Side-chain changes in an antibody Fv modelled against a Methylococcaceae regulator

The target was a putative transcriptional regulator from Methylococcaceae, or possibly one domain of it, and the binder was an antibody Fv.

Target sequence: MDIGDFLKRRRRQAGLTQEELAKKSRMSQSQISQIERGISDNVTIWNLRSIAKALGCAVVDLLPESDKKPRH

Starting design: VH: QVQLQESGAELVRPGASVKLSCKASGYTSTDSQTNWVKQRPGQGLEWIGNIYSGNGNTNYNQKFKDKATLTVDKSSNTAYIQLSSPTSEDSAVYYCTRLRWLIYYWGQGTTLTVSA VL: DIQLTQSPALMSASPGEKVTMTCSASSSIFAVYWYQQKPRSSPKPWIYLTSRLASGVPARFSGSGSGTSYSLTISSMEAEDAATYYCQQEDKPSLTFGGGTKLELK

Predicted structure:
């Protein structure tokens, strides 16, 4: 599961369409769609922050679980 | 697998304009962000600027605005940096980096030597 | 314009020692990237989003921090870890790099 898959899941949980999320995050609907489909890889930290703010979640909620977590 | 292939080492005389290239292979994207970074021998990393392949927009570090010109050829997935009026201060390794899913991938670098 | 200050500029460690180096920002930032660079080689992605390891990075590496203070830690130094480490952040539209920490094997 990649960033686009997590974004789509969180957007649907918030009850938003791609167009509604685009408006709230000041991005285009095309941008949101391309990220969710995994075909746009020009994704910055600023993009993720804007999306997380629009969804009411943390940036970490849009990221896959890391396999290499610190033990302690 | 993303690979960034930069052009070969260059030895130029002062004032002779030079154009370096960075070709990406192993993927395509509707819009790519390519950054250029300078590293002089024994020195740190210095951001020159970037270019977006979707619309050709550029952003420059003010220090390099009169030195560097960034262009892109989307059909060949290649980004370019042209250095005008090079001096010995421009002798460095020039890296391209490309943003993919929050990670900046680096080319192998191009060594530019500006002779006396 | 956000400045990144890395410290120390130069350090050494023996095999097995814990290593910690810092990256301080002049104002609050969201996250940092770390790169490992060996002589005559390009910088390699090492840590992104403060704490996530890039592909192939040994588990002995970790990253942490928030606000203006960030660190890279090696839990147990290995000879192959001797390199220069750079922190970087996105200062839209630009990238900003720290001055580097050179880590030598003692």
């Amino acid at each position: 599961m990649d960033i686009g898959d997590f974004l789509k899941r969180r957007r649907r949980q918030a009850g938003l369409t791609q167009e509604e999320l685009a408006k709230k995050s000041r991005m285009s609907q095309s941008q949101i769609s391309q990220i969710e489909r995994g075909i746009s890889d020009n994704v910055t930290i600023w993009n993720l922050r804007s999306i997380a703010k629009a969804l009411g979640c943390a940036v970490v909620d849009l990221l896959p679980e890391s396999d290499k977590k610190p033990r302690h | 697998q993303v690979q960034l292939q930069e052009s070969g080492a260059e030895l130029v005389r002062p004032g002779a304009s030079v154009k370096l290239s960075c070709k990406a292979s192993g993927y395509t994207s509707t819009d790519s962000q390519t950054n250029w970074v300078k590293q002089r021998p024994g020195q740190g990393l210095e951001w020159i600027g970037n270019i977006y392949s979707g619309n050709g927009n550029t952003n420059y570090n003010q220090k390099f605005k009169d030195k560097a010109t960034l262009t892109v050829d989307k059909s060949s997935n290649t980004a370019y940096i042209q250095l005008s009026s090079p001096t010995s201060e421009d002798s460095a390794v020039y890296y391209c980096t490309r943003l993919r899913w929050l990670i900046y991938y680096w080319g192998q670098g191009t060594t530019l030597t500006v002779s006396a | 314009d956000i400045q990144l200050t890395q410290s120390p500029a130069l350090m050494s460690a023996s095999p097995g020692e814990k290593v910690t180096m810092t990256c301080s920002a002049s104002s609050s930032i969201f996250a940092v990237y770390w790169y490992q660079q060996k002589p005559r080689s390009s910088p390699k992605p090492w840590i992104y989003l403060t704490s996530r390891l890039a592909s192939g990075v040994p588990a002995r590496f970790s990253g942490s921090g928030s606000g203006t203070s960030y660190s890279l830690t090696i839990s147990s130094m290995e000879a192959e870890d001797a390199a220069t480490y750079y922190c970087q952040q996105e200062d839209k539209p630009s990238l900003t790099f720290g001055g580097g920490t050179k880590l030598e094997l003692k």

The site centred on the target loop from G38 to T44 and the helical residues I45, W46, L48 and R49, with I3, Q34, V59 and L63 around them. Antibody residues are marked VH or VL, unmarked residues belong to the target, and numbering is sequential along each chain. Nothing was measured in the laboratory: every structure and every effect was computed. Each trial was compared with the template, the best design up to that point, beginning with the starting design.

1. The swaps VH S29F + VH L99T + VL E90W had a strongly negative predicted effect. In the template, VH L99 lay against N42, V43 and T44, while VL E90 hydrogen-bonded to the I45 backbone. The variant could not be placed reliably, so its contacts were unknown, although a bulky tryptophan would be a poor substitute for a carboxylate that accepts a backbone hydrogen bond.

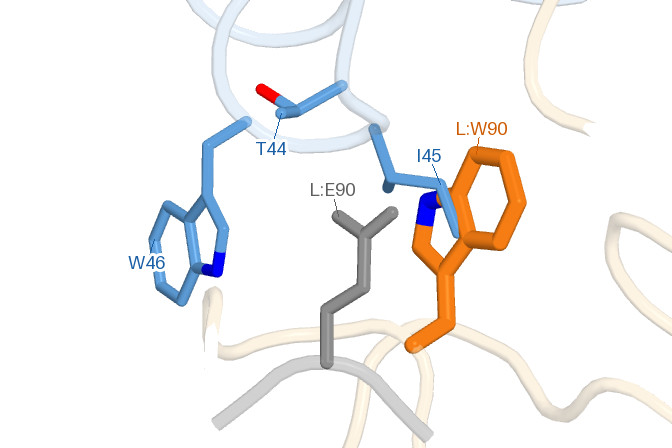
VL E90W laid onto the earlier design's pose near T44, I45 and W46, with the old side chain gray, the new one orange and target residues blue. Each close-up shows one of several predicted models, with close polar atoms joined by dashes; a bond that most other predictions lack is treated as absent in the text.

2. For VH D31N, the predicted effect was neutral. The aspartate had only grazed D41 and N42, and the asparagine formed a hydrogen bond to N42 through its backbone. Removing a negative charge near D41 brought no evident benefit by itself, and the template was kept.

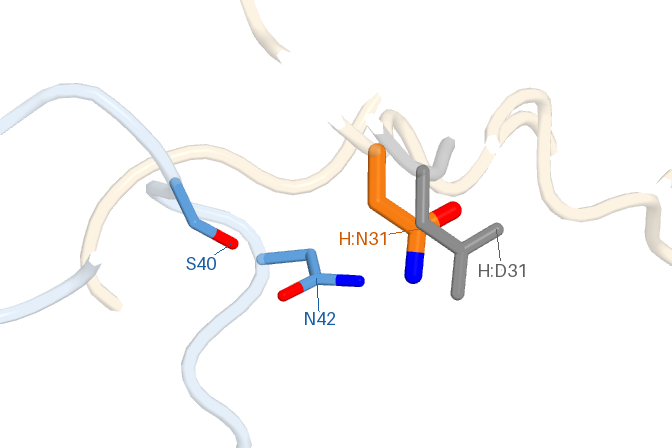
VH D31N with target residues S40 and N42.

3. VH Y52I gave a positive predicted effect and became the template. Tyrosine and isoleucine alike made only marginal contact with N42 from CDR-H2, so the contacts did not explain the gain.

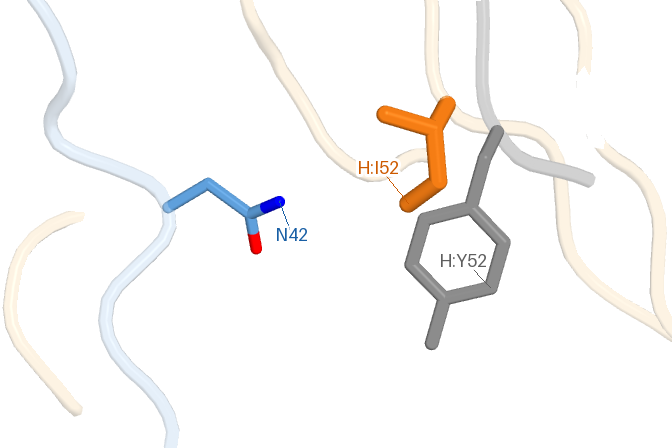
VH Y52I beside target residue N42.

4. The predicted effect of VL E90D was strongly negative. Aspartate kept the hydrogen bond to the I45 backbone but no longer rested against that residue, and the bonds from VH Q33 to N42 and from VH L102 to V43 disappeared. New contacts elsewhere, including a salt bridge from VL D91 to R49, did not compensate. Because the charge was unchanged, glutamate's extra reach was probably what mattered.

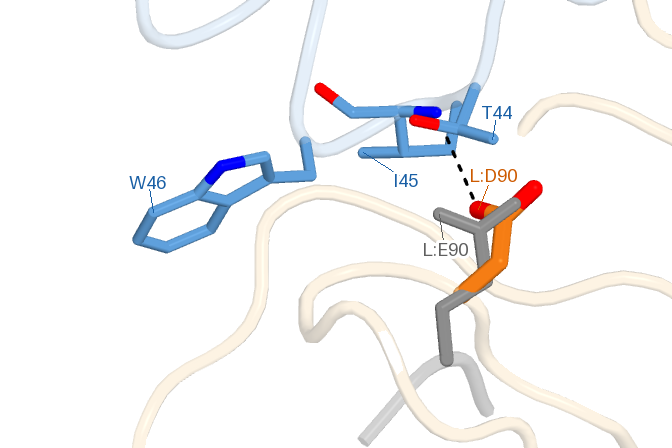
VL E90D with target residues T44, I45 and W46.

5. Combining VH Q33S + VL F30E + VL L49F produced a negative predicted effect. The short serine lost the hydrogen bond to N42. VL E30 still touched I45, R49 and V59, but set a charge against a partly hydrophobic patch, while VL F49 added contact with V59. VH L102 also lost its hold on T44 and I45 and its backbone bond to V43. No single swap could be blamed.

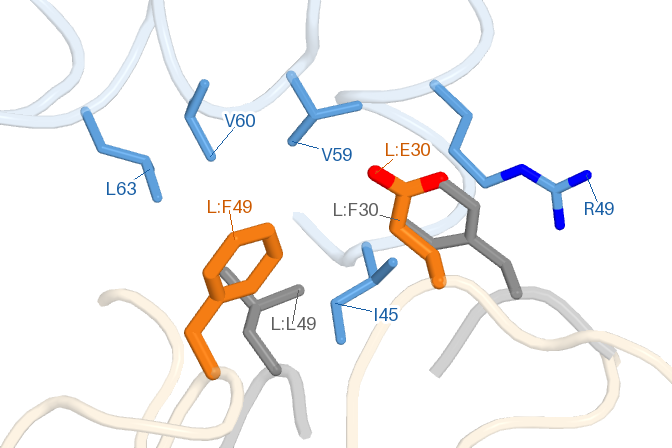
VL F30E and VL L49F among target residues I45, R49, V59, V60 and L63.

6. With VH D31N + VL F30Y + VL D91G, the predicted effect was positive, and all three entered the template. VH N31, unlike the loosely placed aspartate, hydrogen-bonded to Q34, I39 and S40, and its neighbours VH T30 and VH S32 gained bonds to I39 and D41. VL Y30 stayed on I45 and R49, and VL position 91 had no stable contact before or after. Since VH D31N alone had been neutral, the gain may have depended on the accompanying swaps or on the earlier VH Y52I.

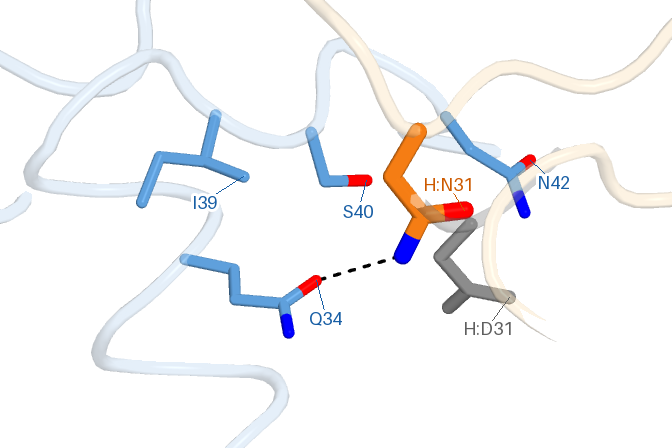
VH D31N with target residues Q34, I39, S40 and N42.

7. A negative predicted effect followed VL Y30V. Valine still met I45 and R49 and also touched W46, but across the interface VH T30 and VH N31 lost their bonds to I39 and Q34, respectively. An aromatic ring may cover the isoleucine and the arginine's aliphatic stem better, helping to seat the whole Fv.

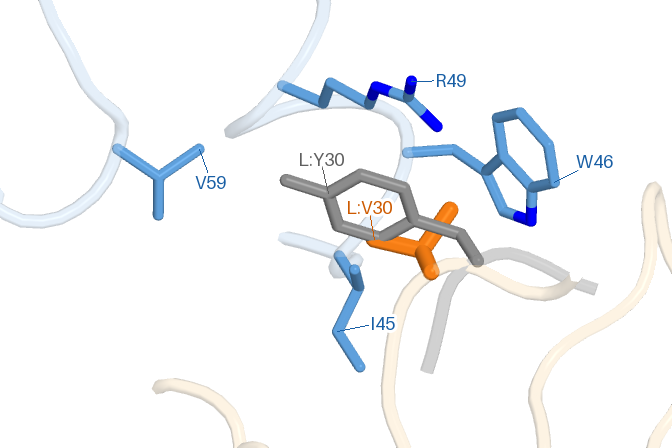
VL Y30V with target residues I45, W46, R49 and V59.

8. VH S32G + VH R98K + VL S51L was strongly negative in its predicted effect. Glycine gave up the serine's hydrogen bond to D41, and the backbone pairing of VH T30 and VH N31 with I39 was lost. Neither of the other positions engaged the target before or after. Glycine may have loosened CDR-H1, though indirect effects of the other swaps were also possible.

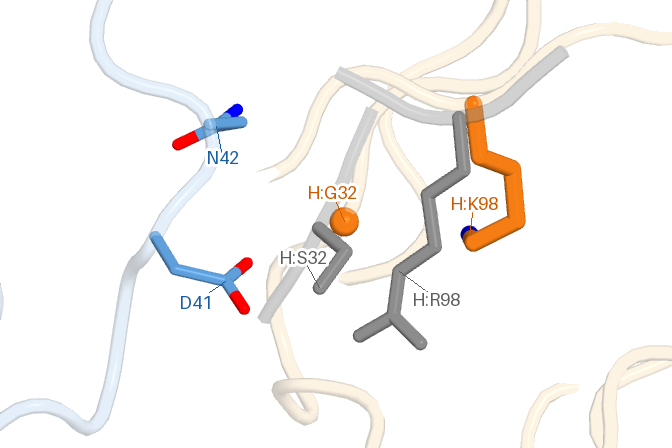
VH S32G and VH R98K near target residues D41 and N42.

9. The set VH N31Y + VH Q33N + VH W101N had an essentially neutral predicted effect, leaving the template in place. VH W101 had spanned D2, I3, I35, D41 and V43, whereas asparagine touched only I3. Meanwhile VH Y31 lay against Q34 and S40 and formed backbone bonds with I39, D41 and N42, and VH N33 preserved the bond to N42. Closer binding by CDR-H1 in the model may have offset the lost tryptophan surface.

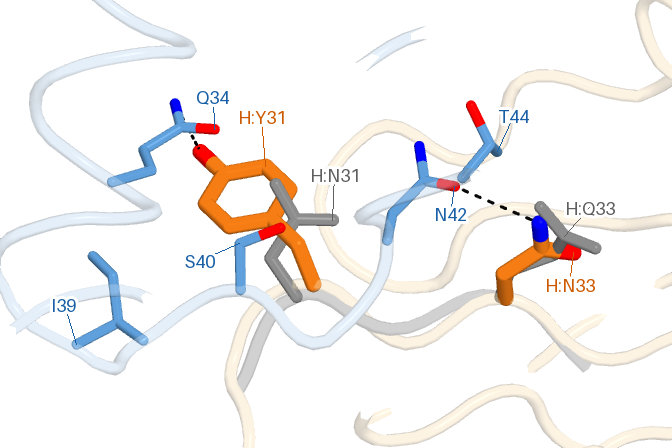
VH N31Y and VH Q33N with target residues Q34, I39, S40, N42 and T44.

10. For VH S32A + VL I29V + VL A54L, the predicted effect was positive, and this variant became the template. Alanine gave up the bond to D41, and none of the new residues held the target directly. Elsewhere, VH N31 exchanged backbone bonds to I39 and S40 for one to N42, VH W101 reached G38, and VL E90 gained a backbone bond to W46. The benefit was probably indirect, arising from loop shape.

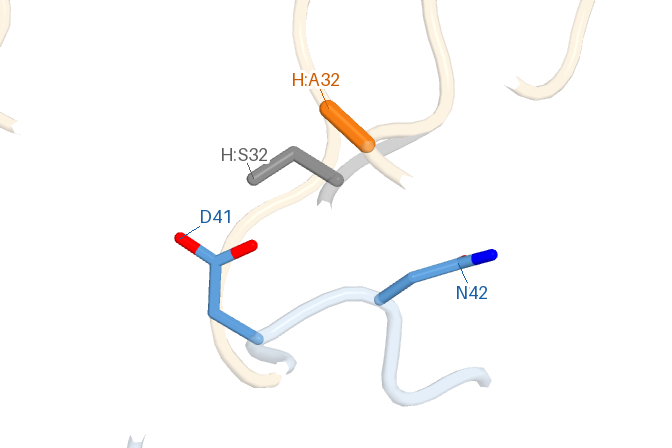
VH S32A near target residues D41 and N42.

11. The framework swap VL Y48K had a strongly negative predicted effect. The tyrosine had made no lasting target contact, and lysine formed a salt bridge with D67, yet VH N31 lost its bonds to Q34 and N42. The ring may have supported the neighbouring loops, a role that a peripheral ion pair could not replace.

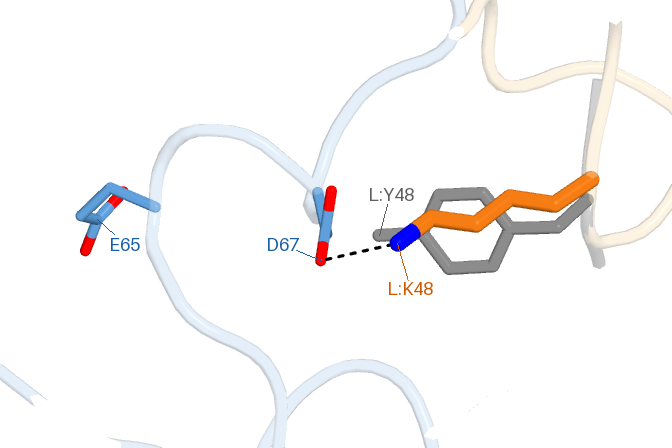
VL Y48K with target residues E65 and D67.

12. VH R100E + VL Y30T + VL Y48N gave a strongly negative predicted effect. No dependable arrangement of the complex emerged, so only the old contacts offered clues. Glutamate put a like charge where VH R100 had paired with D41, and the other swaps removed aromatic rings whose individual replacement had already been unfavourable.

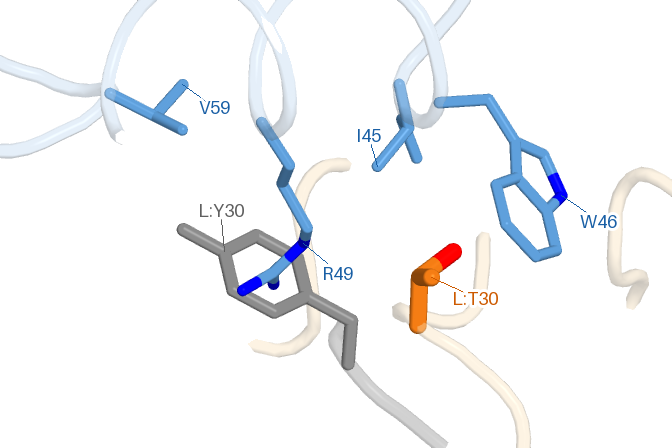
VL Y30T with target residues I45, W46, R49 and V59.

13. On its own, VH R100N had a negative predicted effect. The salt bridge to D41 became a hydrogen bond, and although VH R98 took up a salt bridge with the same aspartate, the loss was not recovered. This suggested that D41 was best served by a long, positively charged side chain at VH position 100.

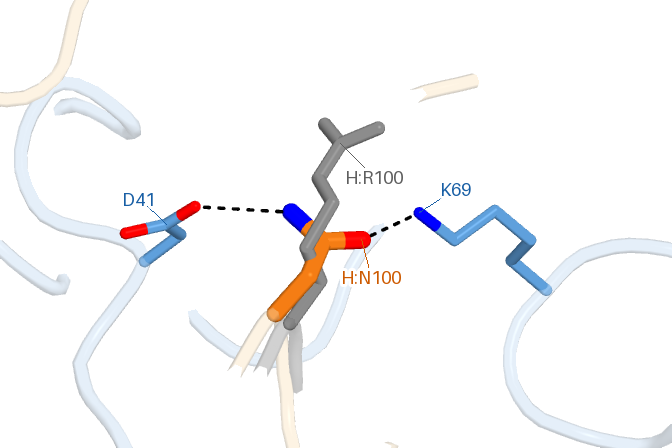
VH R100N with target residues D41 and K69.

14. The predicted effect of VH T30V + VH L99T + VH R100T was strongly negative. VH V30 lost the threonine's bonds to I39, VH T99 traded the leucine's close fit against V43 and T44 for a hydrogen bond to the V43 backbone, and VH T100 abandoned the salt bridge. The Fv shifted on the target, and VH W101 lost its backbone bond to D41. Weakening several anchors on one target loop probably explained the decline.

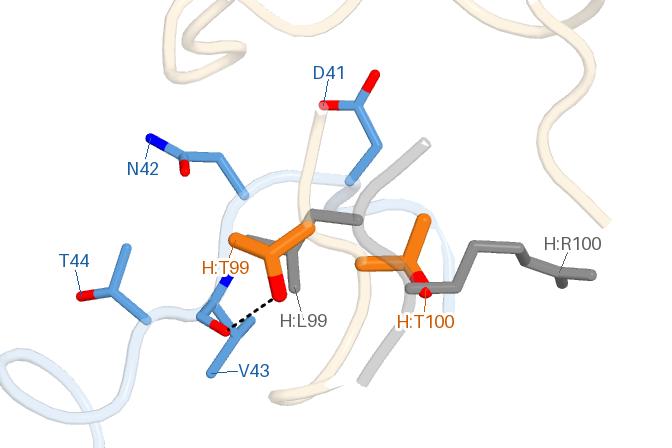
VH L99T and VH R100T along target residues D41, N42, V43 and T44.

15. Introducing VH A32S + VH T34I + VL G91D had a strongly negative predicted effect. Serine restored the hydrogen bond to D41, and VH position 34 stayed clear of the target. VL D91 lacked the glycine's backbone bond to W46, and VL E90 lost its own backbone bond to that residue. Glycine may have allowed a favourable CDR-L3 conformation, though its role was not isolated.

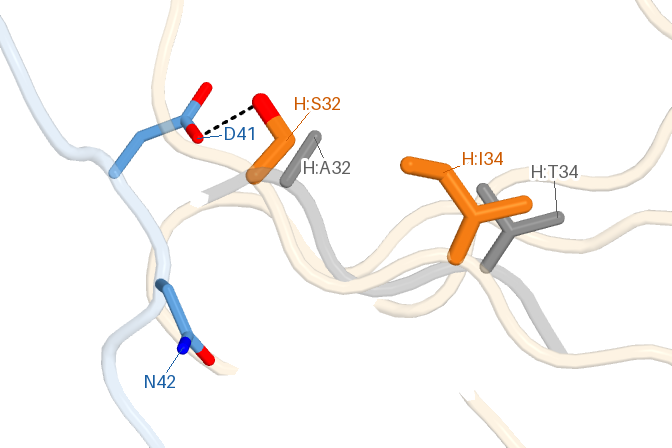
VH A32S and VH T34I near target residues D41 and N42.

16. VH L102I + VL L53E + VL E90Q yielded a negative predicted effect. VH I102 kept most of the leucine's contacts, exchanging I3 for L63, and VL E53 gained a salt bridge with K69. VL Q90, however, lost the side-chain bonds to the backbone of I45 and W46. A carboxylate probably suited those exposed amides at the start of a helix better than a neutral side chain did.

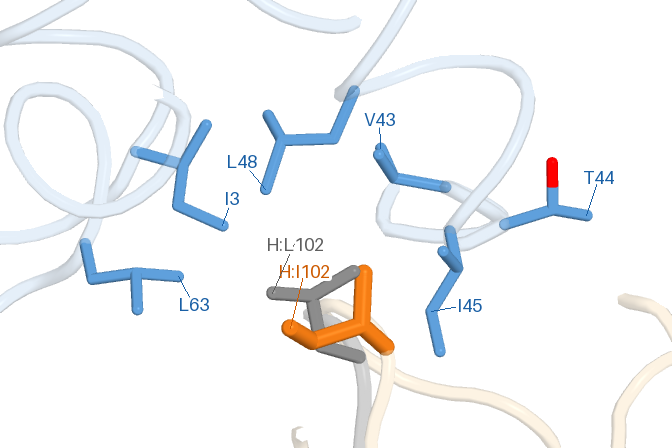
VH L102I among target residues I3, V43, T44, I45, L48 and L63.

17. For VH S29H + VH N31T + VL R52H, the predicted effect was negative. VH H29 bonded to the I39 backbone instead of D41, VH T31 lost the bonds to Q34 and N42, and VL H52 moved from L63 to D67. The pairing of VH T30 with I39 also vanished, suggesting that the new histidine contacts did not make up for a disrupted CDR-H1 network.

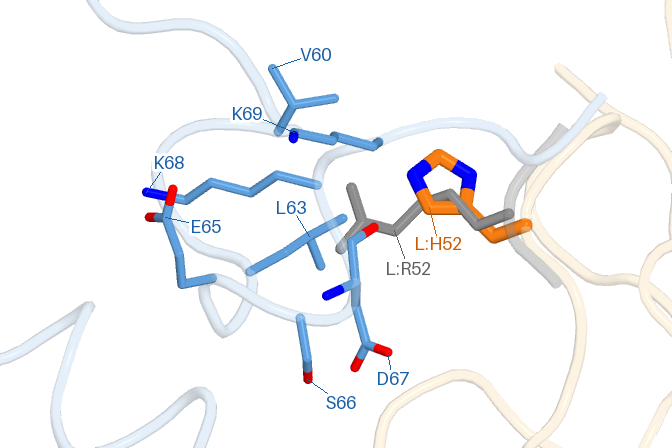
VL R52H beside target residues V60, L63 and E65 to K69.

18. A strongly negative predicted effect came from VH I103R + VH Y104F + VL G91D. VH R103 made a new salt bridge with D67, while VH position 104 remained out of contact. VL D91 again lacked the backbone bond to W46, and VH W101 lost its bond to D41. Central hydrogen bonds had apparently been traded for a peripheral charge pair.

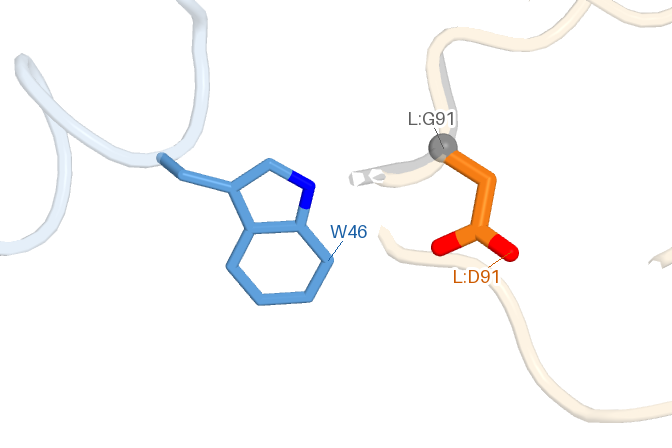
VL G91D beside target residue W46.

The best design came from trial 10 and carried VH D31N + S32A + Y52I and VL I29V + F30Y + A54L + D91G. Its modelled interface was confident, and it was predicted to be far better than the starting design.

Final design: VH: QVQLQESGAELVRPGASVKLSCKASGYTSTNAQTNWVKQRPGQGLEWIGNIISGNGNTNYNQKFKDKATLTVDKSSNTAYIQLSSPTSEDSAVYYCTRLRWLIYYWGQGTTLTVSA VL: DIQLTQSPALMSASPGEKVTMTCSASSSVYAVYWYQQKPRSSPKPWIYLTSRLLSGVPARFSGSGSGTSYSLTISSMEAEDAATYYCQQEGKPSLTFGGGTKLELK

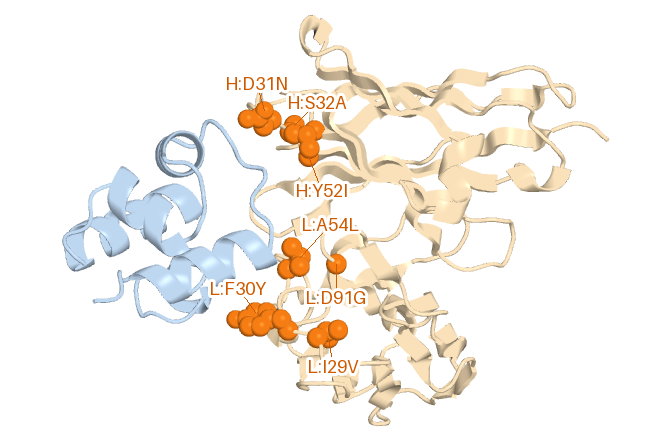
The whole final complex, with the target pale blue, the binder pale orange and side chains that differ from the start as orange spheres.

Overall, the predictions favoured a binder that followed the target's backbone from I39 to W46 and covered the hydrophobic surface beside it. The clearest preferences were for arginine at VH 100 opposite D41, glutamate at VL 90 reaching the backbone of I45 and W46, an aromatic ring at VL 30 over I45 and R49, and isoleucine over tyrosine at VH 52. Tyrosine was also favoured over lysine at VL 48, despite lacking direct contact.

Less certain, because the evidence came mostly from combined swaps, were leucines at VH 99 and 102 around V43 and T44, hydrogen-bonding residues at VH 30, 31 and 33, alanine at VH 32 and glycine at VL 91. VH W101 provided broad contact, but was replaceable when CDR-H1 changed with it. The predictions disfavoured shortening the side chains at VL 30, VL 90 or VH 100, and pursuing salt bridges with D67 or K69 at the expense of the central contacts.